Our target is a transcriptional regulator of the MarR family from Senegalimassilia, possibly just one domain of the protein. The site takes in a helical face, the loop near the N-terminus, and neighbouring stretches that include the C-terminal tail.

Here is the target: MRKIHESDISLTPTQERLLGYIAAQTTISGAAQATKKELSQLMGCSVKTIDRAITRMSREGLIKVEPCHSENGGQLSNAYSVVNS

And here is our starting binder, a nanobody: DVQLVESGGGVVQPGGSLRLSCVASGYTFSIFLIGWYRQAPGKEREKVAHIINNVNTGYADSAKGRFTISRDESKNTVYLQMNSLRPEDTAAYYCRALSHLAFGAYWGQGTLVTVSS

Predicted structure:
Amino acid sequence: MRKIHESDISLTPTQERLLGYIAAQTTISGAAQATKKELSQLMGCSVKTIDRAITRMSREGLIKVEPCHSENGGQLSNAYSVVNS
Amino acid sequence: DVQLVESGGGVVQPGGSLRLSCVASGYTFSIFLIGWYRQAPGKEREKVAHIINNVNTGYADSAKGRFTISRDESKNTVYLQMNSLRPEDTAAYYCRALSHLAFGAYWGQGTLVTVSS
């Protein structure tokens, strides 16, 4: 049986914090540029948790994700921004 | 800092309608998420609906098809239109706002909705 506050509308506290960080960086710099490892460290959670949060928020149209690649093909960073109206 | 004031609660019969309002003041441009929550006596507070960046709305299963969240940016107001009200919708209704300038929620003081014959 599914609890009502755990329904499809719920963001976890971590997801809310991440969305807030991306919103702040969108306001300040146009986007939040970071690797998932950097976001994991900032939010205090696993990279898998970051990946799931980004996937959900992108799917629901809350954020845009634009990939950034290093020249040596190593660590992949992305530019995240909030979608406004 | 953000301040929230709810209004529009009252007593209605089953099947009736109410429109709740949440008026925000302060640094409202920083708000990225506004939600409505409710708490019935003896129960846990539960999320009913949200609106995020004016592009995403979501509803609890108990509210889908009956409740509509909307935002009027010119008035810094978020509405919850509640139709086809049932006795189990009786609760104190609260507005909650999240701001990207602070890592906390702002809560209103609540407005009481009573659905009874």

We number residues sequentially along each chain, without an antibody numbering scheme. All the structures are computed, and every effect on binding is a judgment from a model of the interface, with nothing measured. Each variant is made from the best design so far, which we call the parent.

We begin with Asn54 to Lys in the binder's CDR2, where the asparagine only grazes the target's Ser85. Between variant and parent, the predicted advantage in binding goes to the parent. The variant has no reliable pose, and so faint an original contact does little to explain why.

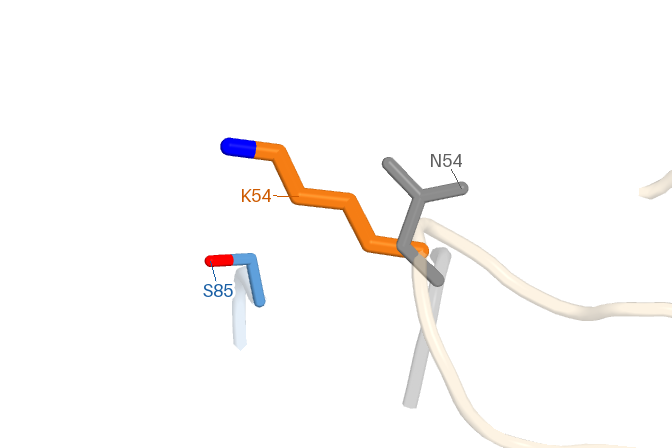
Asn54 to Lys, overlaid on the parent's pose near the target's Ser85, with the old side chain gray, the new one orange and target residues blue. Throughout, dashed lines are the polar contacts of just the one model drawn; the discussion ignores those that don't recur across predictions.

Next we pair Gly58 to Ser with Tyr59 to Gly. Both old residues brush the target's Ile9, and the tyrosine also brushes Ser7. Under these changes, predicted binding is worse. The model cannot place the variant with confidence. Moving a glycine may alter how this stretch bends, but we cannot separate the two changes.

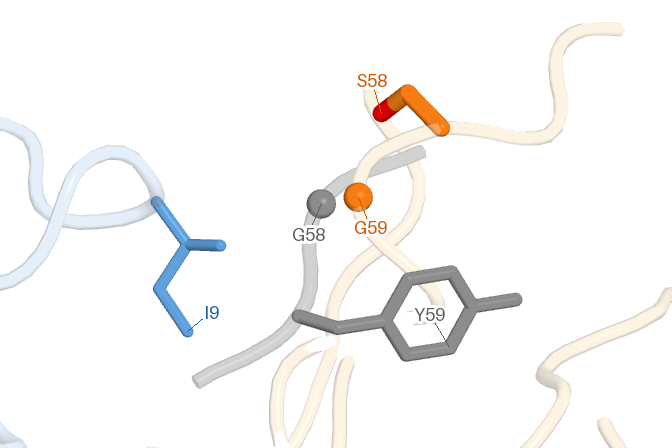
Gly58 to Ser and Tyr59 to Gly, overlaid on the parent's pose beside the target's Ile9.

Now take Leu33 to Ala with Arg96 to Glu. The leucine lies lightly against the target's Leu11 and Glu16, while the arginine forms a salt bridge with that glutamate. The changes seem to hurt modelled binding, and no dependable pose emerges. Putting one negative charge opposite another is a plausible cause, though the smaller side chain at 33 may contribute.

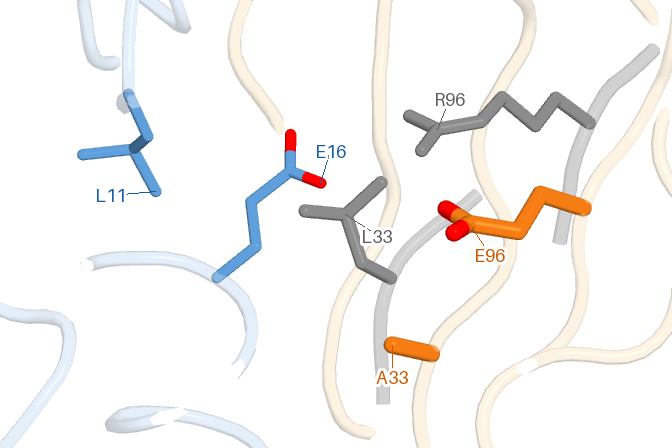
Leu33 to Ala and Arg96 to Glu, with the target's Leu11 and Glu16.

In CDR1, we change Phe32 to Leu, replacing a ring that rests on the target's Leu19 and Gly20. Set against the parent, this variant is predicted to bind less well. Its placement is uncertain. Glycine leaves an open patch on a helix, and a flat phenyl ring probably covers it better than a branched side chain.

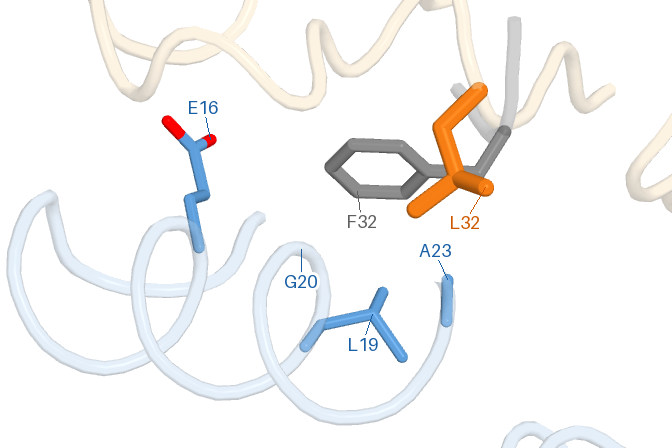
Phe32 to Leu, with the target's Glu16, Leu19, Gly20 and Ala23.

Then comes Gly58 to Tyr with Tyr59 to Trp, at the positions that skim the target's Ser7 and Ile9. The computed comparison favors the parent. There is no trustworthy pose to inspect, but the added bulk may crowd the target's N-terminal loop.

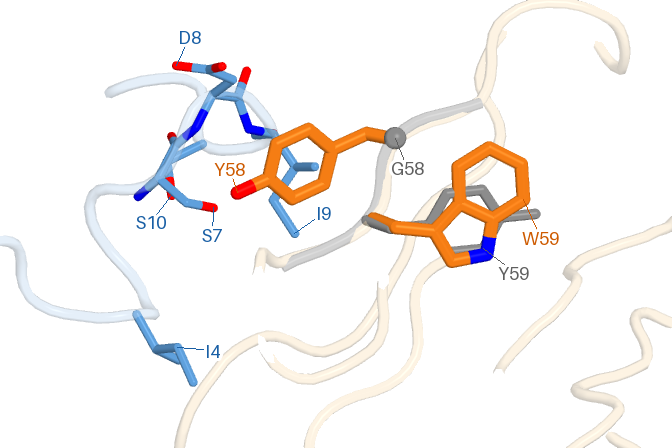
Gly58 to Tyr and Tyr59 to Trp, overlaid on the parent's pose along the target's Ser7, Asp8 and Ile9.

We combine Leu33 to Gly with Val55 to Ile. The leucine has its light contacts with the target's Leu11 and Glu16, and the valine sits against Ser85. With this pair, binding is expected to be worse. The model settles on no clear arrangement. Removing the leucine could loosen the binder's own packing, although neither change is tested alone.

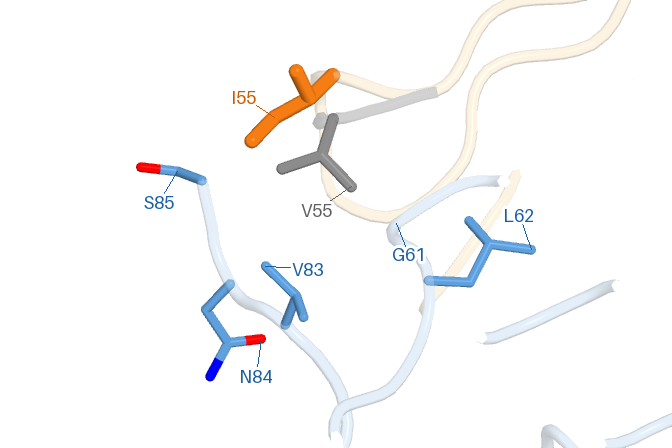
Val55 to Ile, overlaid on the parent's pose near the target's Leu62, Asn84 and Ser85.

In CDR3, we change Ala102 to Pro. The alanine has no consistent contact with the target. This change seems to help predicted binding a great deal, and the variant becomes the parent.

The proline makes no steady contact either, but the pose moves. The binder's Leu101 now packs against the target's Ala24, and its Asp61 gains a backbone hydrogen bond with the target's Asp8, despite their like charges. The binder's Lys47 loses its hydrogen bond to the target's Ile9, and His50 loses its packing there. Proline restricts the backbone, so it may hold CDR3 in a shape that suits the helix.

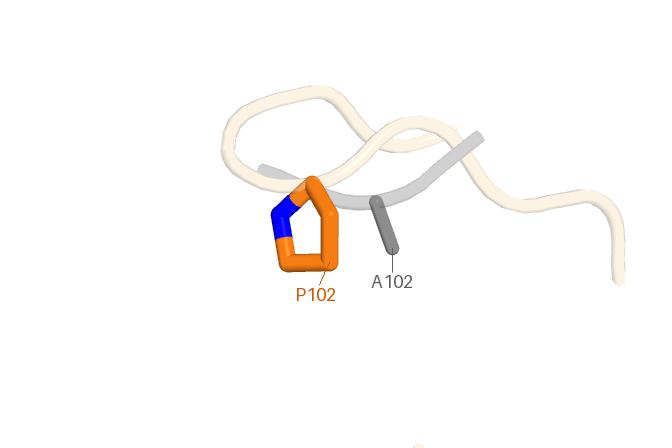
Ala102 to Pro, with no target residue near enough to be drawn.

Next door is Phe103 to Tyr, where the phenylalanine lies against the target's Glu16 and Arg17. Compared with the parent, the variant's predicted binding is superior, so we carry it forward.

The tyrosine keeps those contacts and reaches the target's Gly20. Elsewhere, the binder's Lys47 and His50 recover their hold on the target's Ile9, His50 hydrogen-bonds to Ser7, and the pairing of the two aspartates disappears. A hydroxyl may suit this charged surface while the ring preserves the packing.

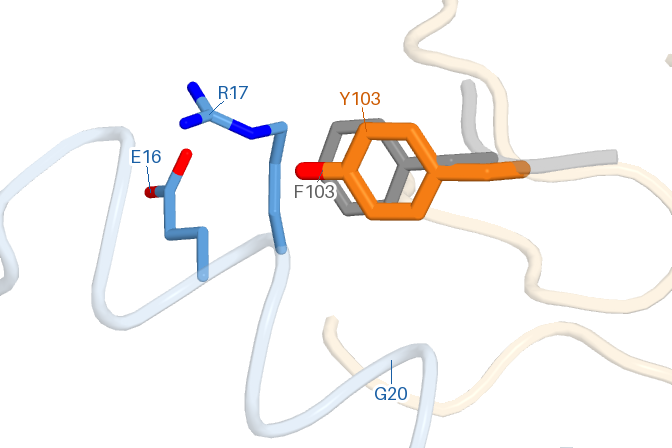
Phe103 to Tyr, with the target's Glu16, Arg17 and Gly20.

Back in CDR2, we try Thr57 to Ser. The threonine's backbone hydrogen-bonds to the target's backbone at His5 and Ser7. Here the parent has a large predicted advantage.

The pose shifts and the serine has no lasting contact. The binder's His50 loses its bond to the target's Ser7, and Asn56 loses contacts with His5 and the Ser7 backbone. Threonine's branched side chain favors an extended backbone, which may be what this strand-like pairing needs.

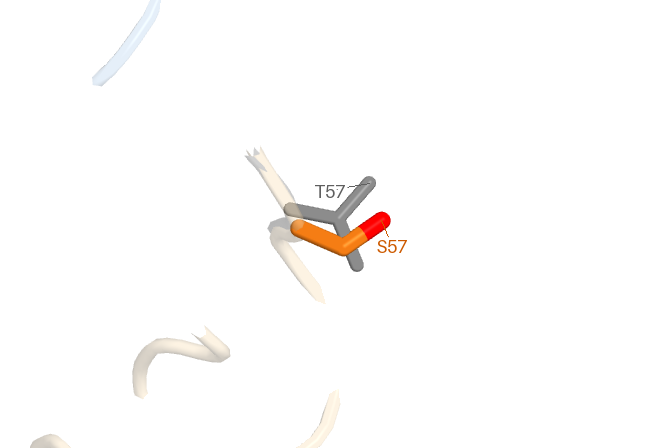
Thr57 to Ser, with the parent laid onto the new pose and no target residue close enough to show.

Now we pair Tyr59 to Arg with Tyr103 to His. The first tyrosine grazes the target's Ile9, and the second covers Glu16, Arg17 and Gly20. Under these changes, modelled binding is far worse.

In a shifted pose, the arginine has no stable contact and the histidine misses the target's Gly20. The binder's Asn56 trades contacts at the target's His5 and Ser7 for bonds to the backbone of Gly61 and Val83, while its His50 lets go of Ser7. A weaker grip on that loop may explain the result, and either change could be responsible.

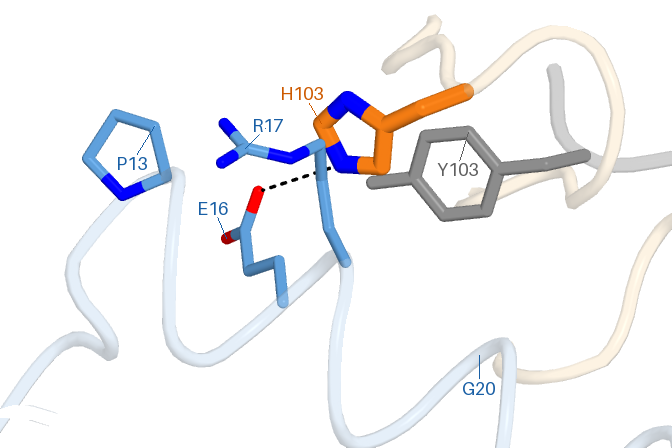
Tyr103 to His, with the target's Pro13, Glu16, Arg17 and Gly20.

Consider Phe32 to Trp with Gly58 to Asn. The phenylalanine by now spans the target's Leu19, Gly20 and Ala23, and the glycine just meets Ser7 and Ile9. The pair seems to hurt predicted binding badly. We get no credible pose. Both changes add volume, and either spot may lack the room.

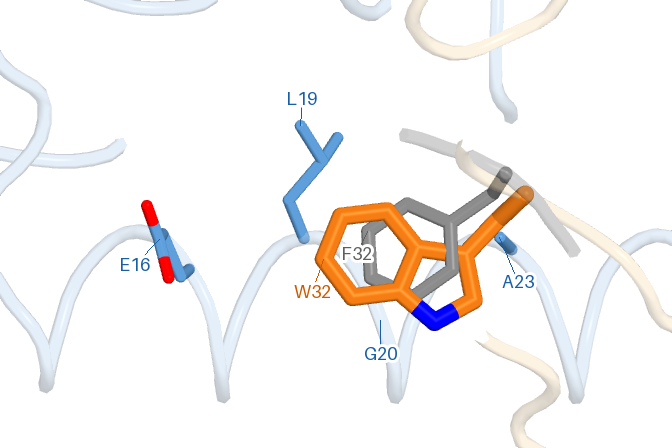
Phe32 to Trp, with the target's Glu16, Leu19, Gly20 and Ala23.

We also try Phe32 to Val with Leu98 to Lys, replacing that same ring and a leucine that leans on the target's Glu16. Against the parent, computed binding is far inferior, and the pose is unresolved. A lysine near a glutamate looks attractive, but any benefit may be outweighed by lost nonpolar packing at either position.

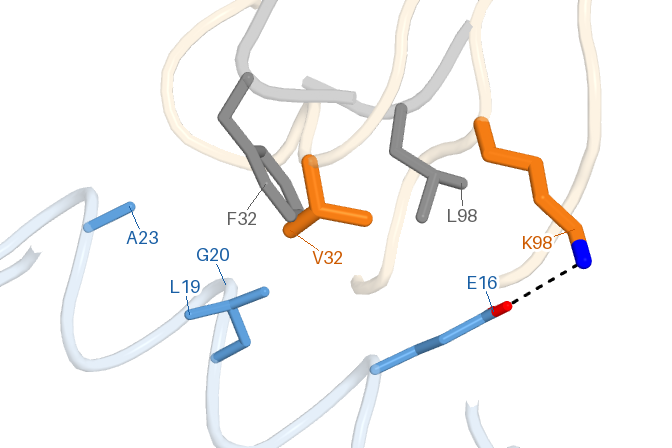
Phe32 to Val and Leu98 to Lys, with the target's Glu16, Leu19, Gly20 and Ala23.

Next is Ile52 to Val with Tyr59 to Val. The isoleucine touches the target's Leu19 and Leu62, and the tyrosine brushes Ile9. The predicted advantage goes to the variant, which becomes the parent.

Val52 keeps only the target's Leu62, and Val59 still brushes Ile9. The binder's His50 gains packing on the target's Leu11, while its His100 leaves Gly20. Smaller side chains may let this face settle more comfortably, but we cannot credit either change alone.

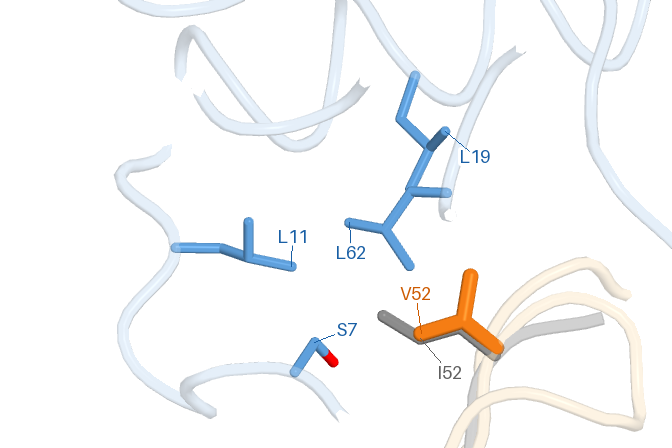
Ile52 to Val, with the target's Ser7, Leu11, Leu19 and Leu62.

From here we make Val59 to Leu and Leu101 to Ile. The valine is at the edge of the target's Ile9, and the leucine packs against Ala24, Thr27 and Ile28. With these changes, predicted binding is worse.

Leu59 grazes the target's Asp8 and Ile9, and Ile101 only skims Ala24. The pose moves, the aspartates approach again, and the binder's Lys47 and His50 lose their hydrogen bonds to the N-terminal loop. Isoleucine branches closer to the backbone and may fit the helix less well, though position 59 could also matter.

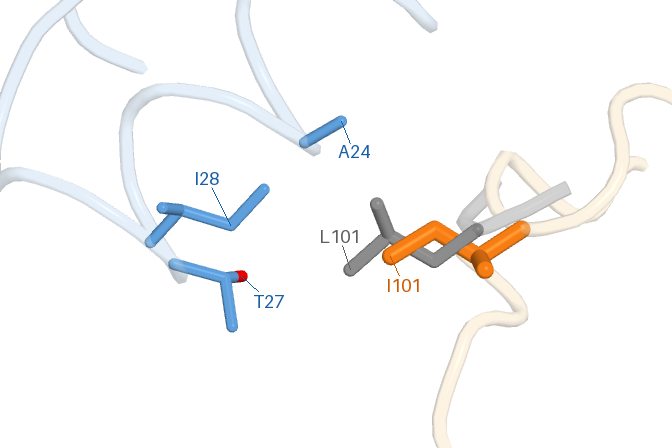
Leu101 to Ile, with the target's Ala24, Thr27 and Ile28.

Now Gly58 to Leu stands alone, at the glycine that lightly touches the target's Ser7 and Ile9. The change seems to do considerable harm to modelled binding.

The leucine does pack on the target's Ile9, and the binder's Asn53 bonds to the backbone of the target's Leu62. However, the binder's Lys47 and His50 lose their hydrogen bonds to the loop, and His50 leaves the target's Leu11. A side chain here probably displaces the loop, which fits every replacement we have seen for this glycine.

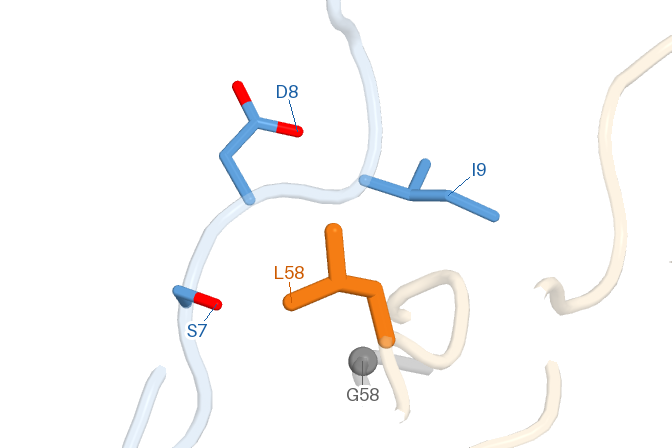
Gly58 to Leu, with the target's Ser7, Asp8 and Ile9.

We turn to Asn56 to Arg. The asparagine packs on the target's His5, Glu6 and Leu62, and hydrogen-bonds to Ser7 and to the backbone of both Ser7 and Glu60. Set beside the parent, the variant's predicted binding is inferior.

Arginine retains only the contacts with the target's Glu60 and Leu62. Despite new contacts with the target's Asn84 and Ile9, the binder loses bonds from His50 to Ser7 and from Thr57 to His5. The compact amide seems better suited to bridging these two parts of the target.

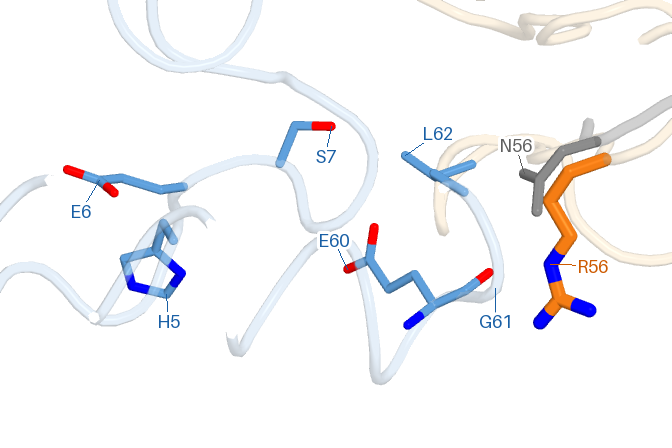
Asn56 to Arg, with the target's His5, Glu6, Ser7, Glu60 and Leu62.

Our best design therefore carries Ile52 to Val, Tyr59 to Val, Ala102 to Pro and Phe103 to Tyr. Its interface is confidently modelled, and it is predicted to bind far better than the start.

Its sequence is: DVQLVESGGGVVQPGGSLRLSCVASGYTFSIFLIGWYRQAPGKEREKVAHIVNNVNTGVADSAKGRFTISRDESKNTVYLQMNSLRPEDTAAYYCRALSHLPYGAYWGQGTLVTVSS

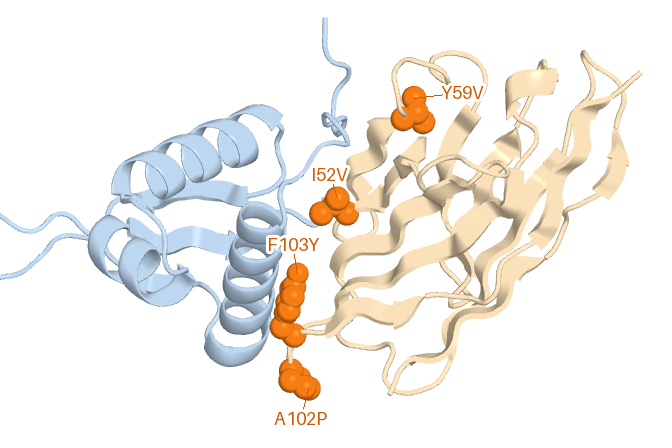
The final complex, with the target pale blue, the binder pale orange and the changed side chains as orange spheres.

So what does this target want? Along its helix, the predictions favor a phenyl ring at binder position 32 over Leu19, Gly20 and Ala23, and tyrosine at 103 over Glu16, Arg17 and Gly20. They favor proline at 102, probably for loop shape. The binder's Arg96 and Leu98 meet the target's Glu16, and Leu101 covers Ala24, Thr27 and Ile28, though these three are only tested alongside other changes.

Along the target's N-terminal loop, the predictions favor keeping the hydrogen bonds from the binder's Lys47, His50, Asn56 and Thr57, with glycine at 58 and, as a pair, valines at 52 and 59. They argue against resizing Phe32, adding a side chain at 58, placing an acid opposite the target's Glu16, or buying a new contact at the expense of that hydrogen-bond network.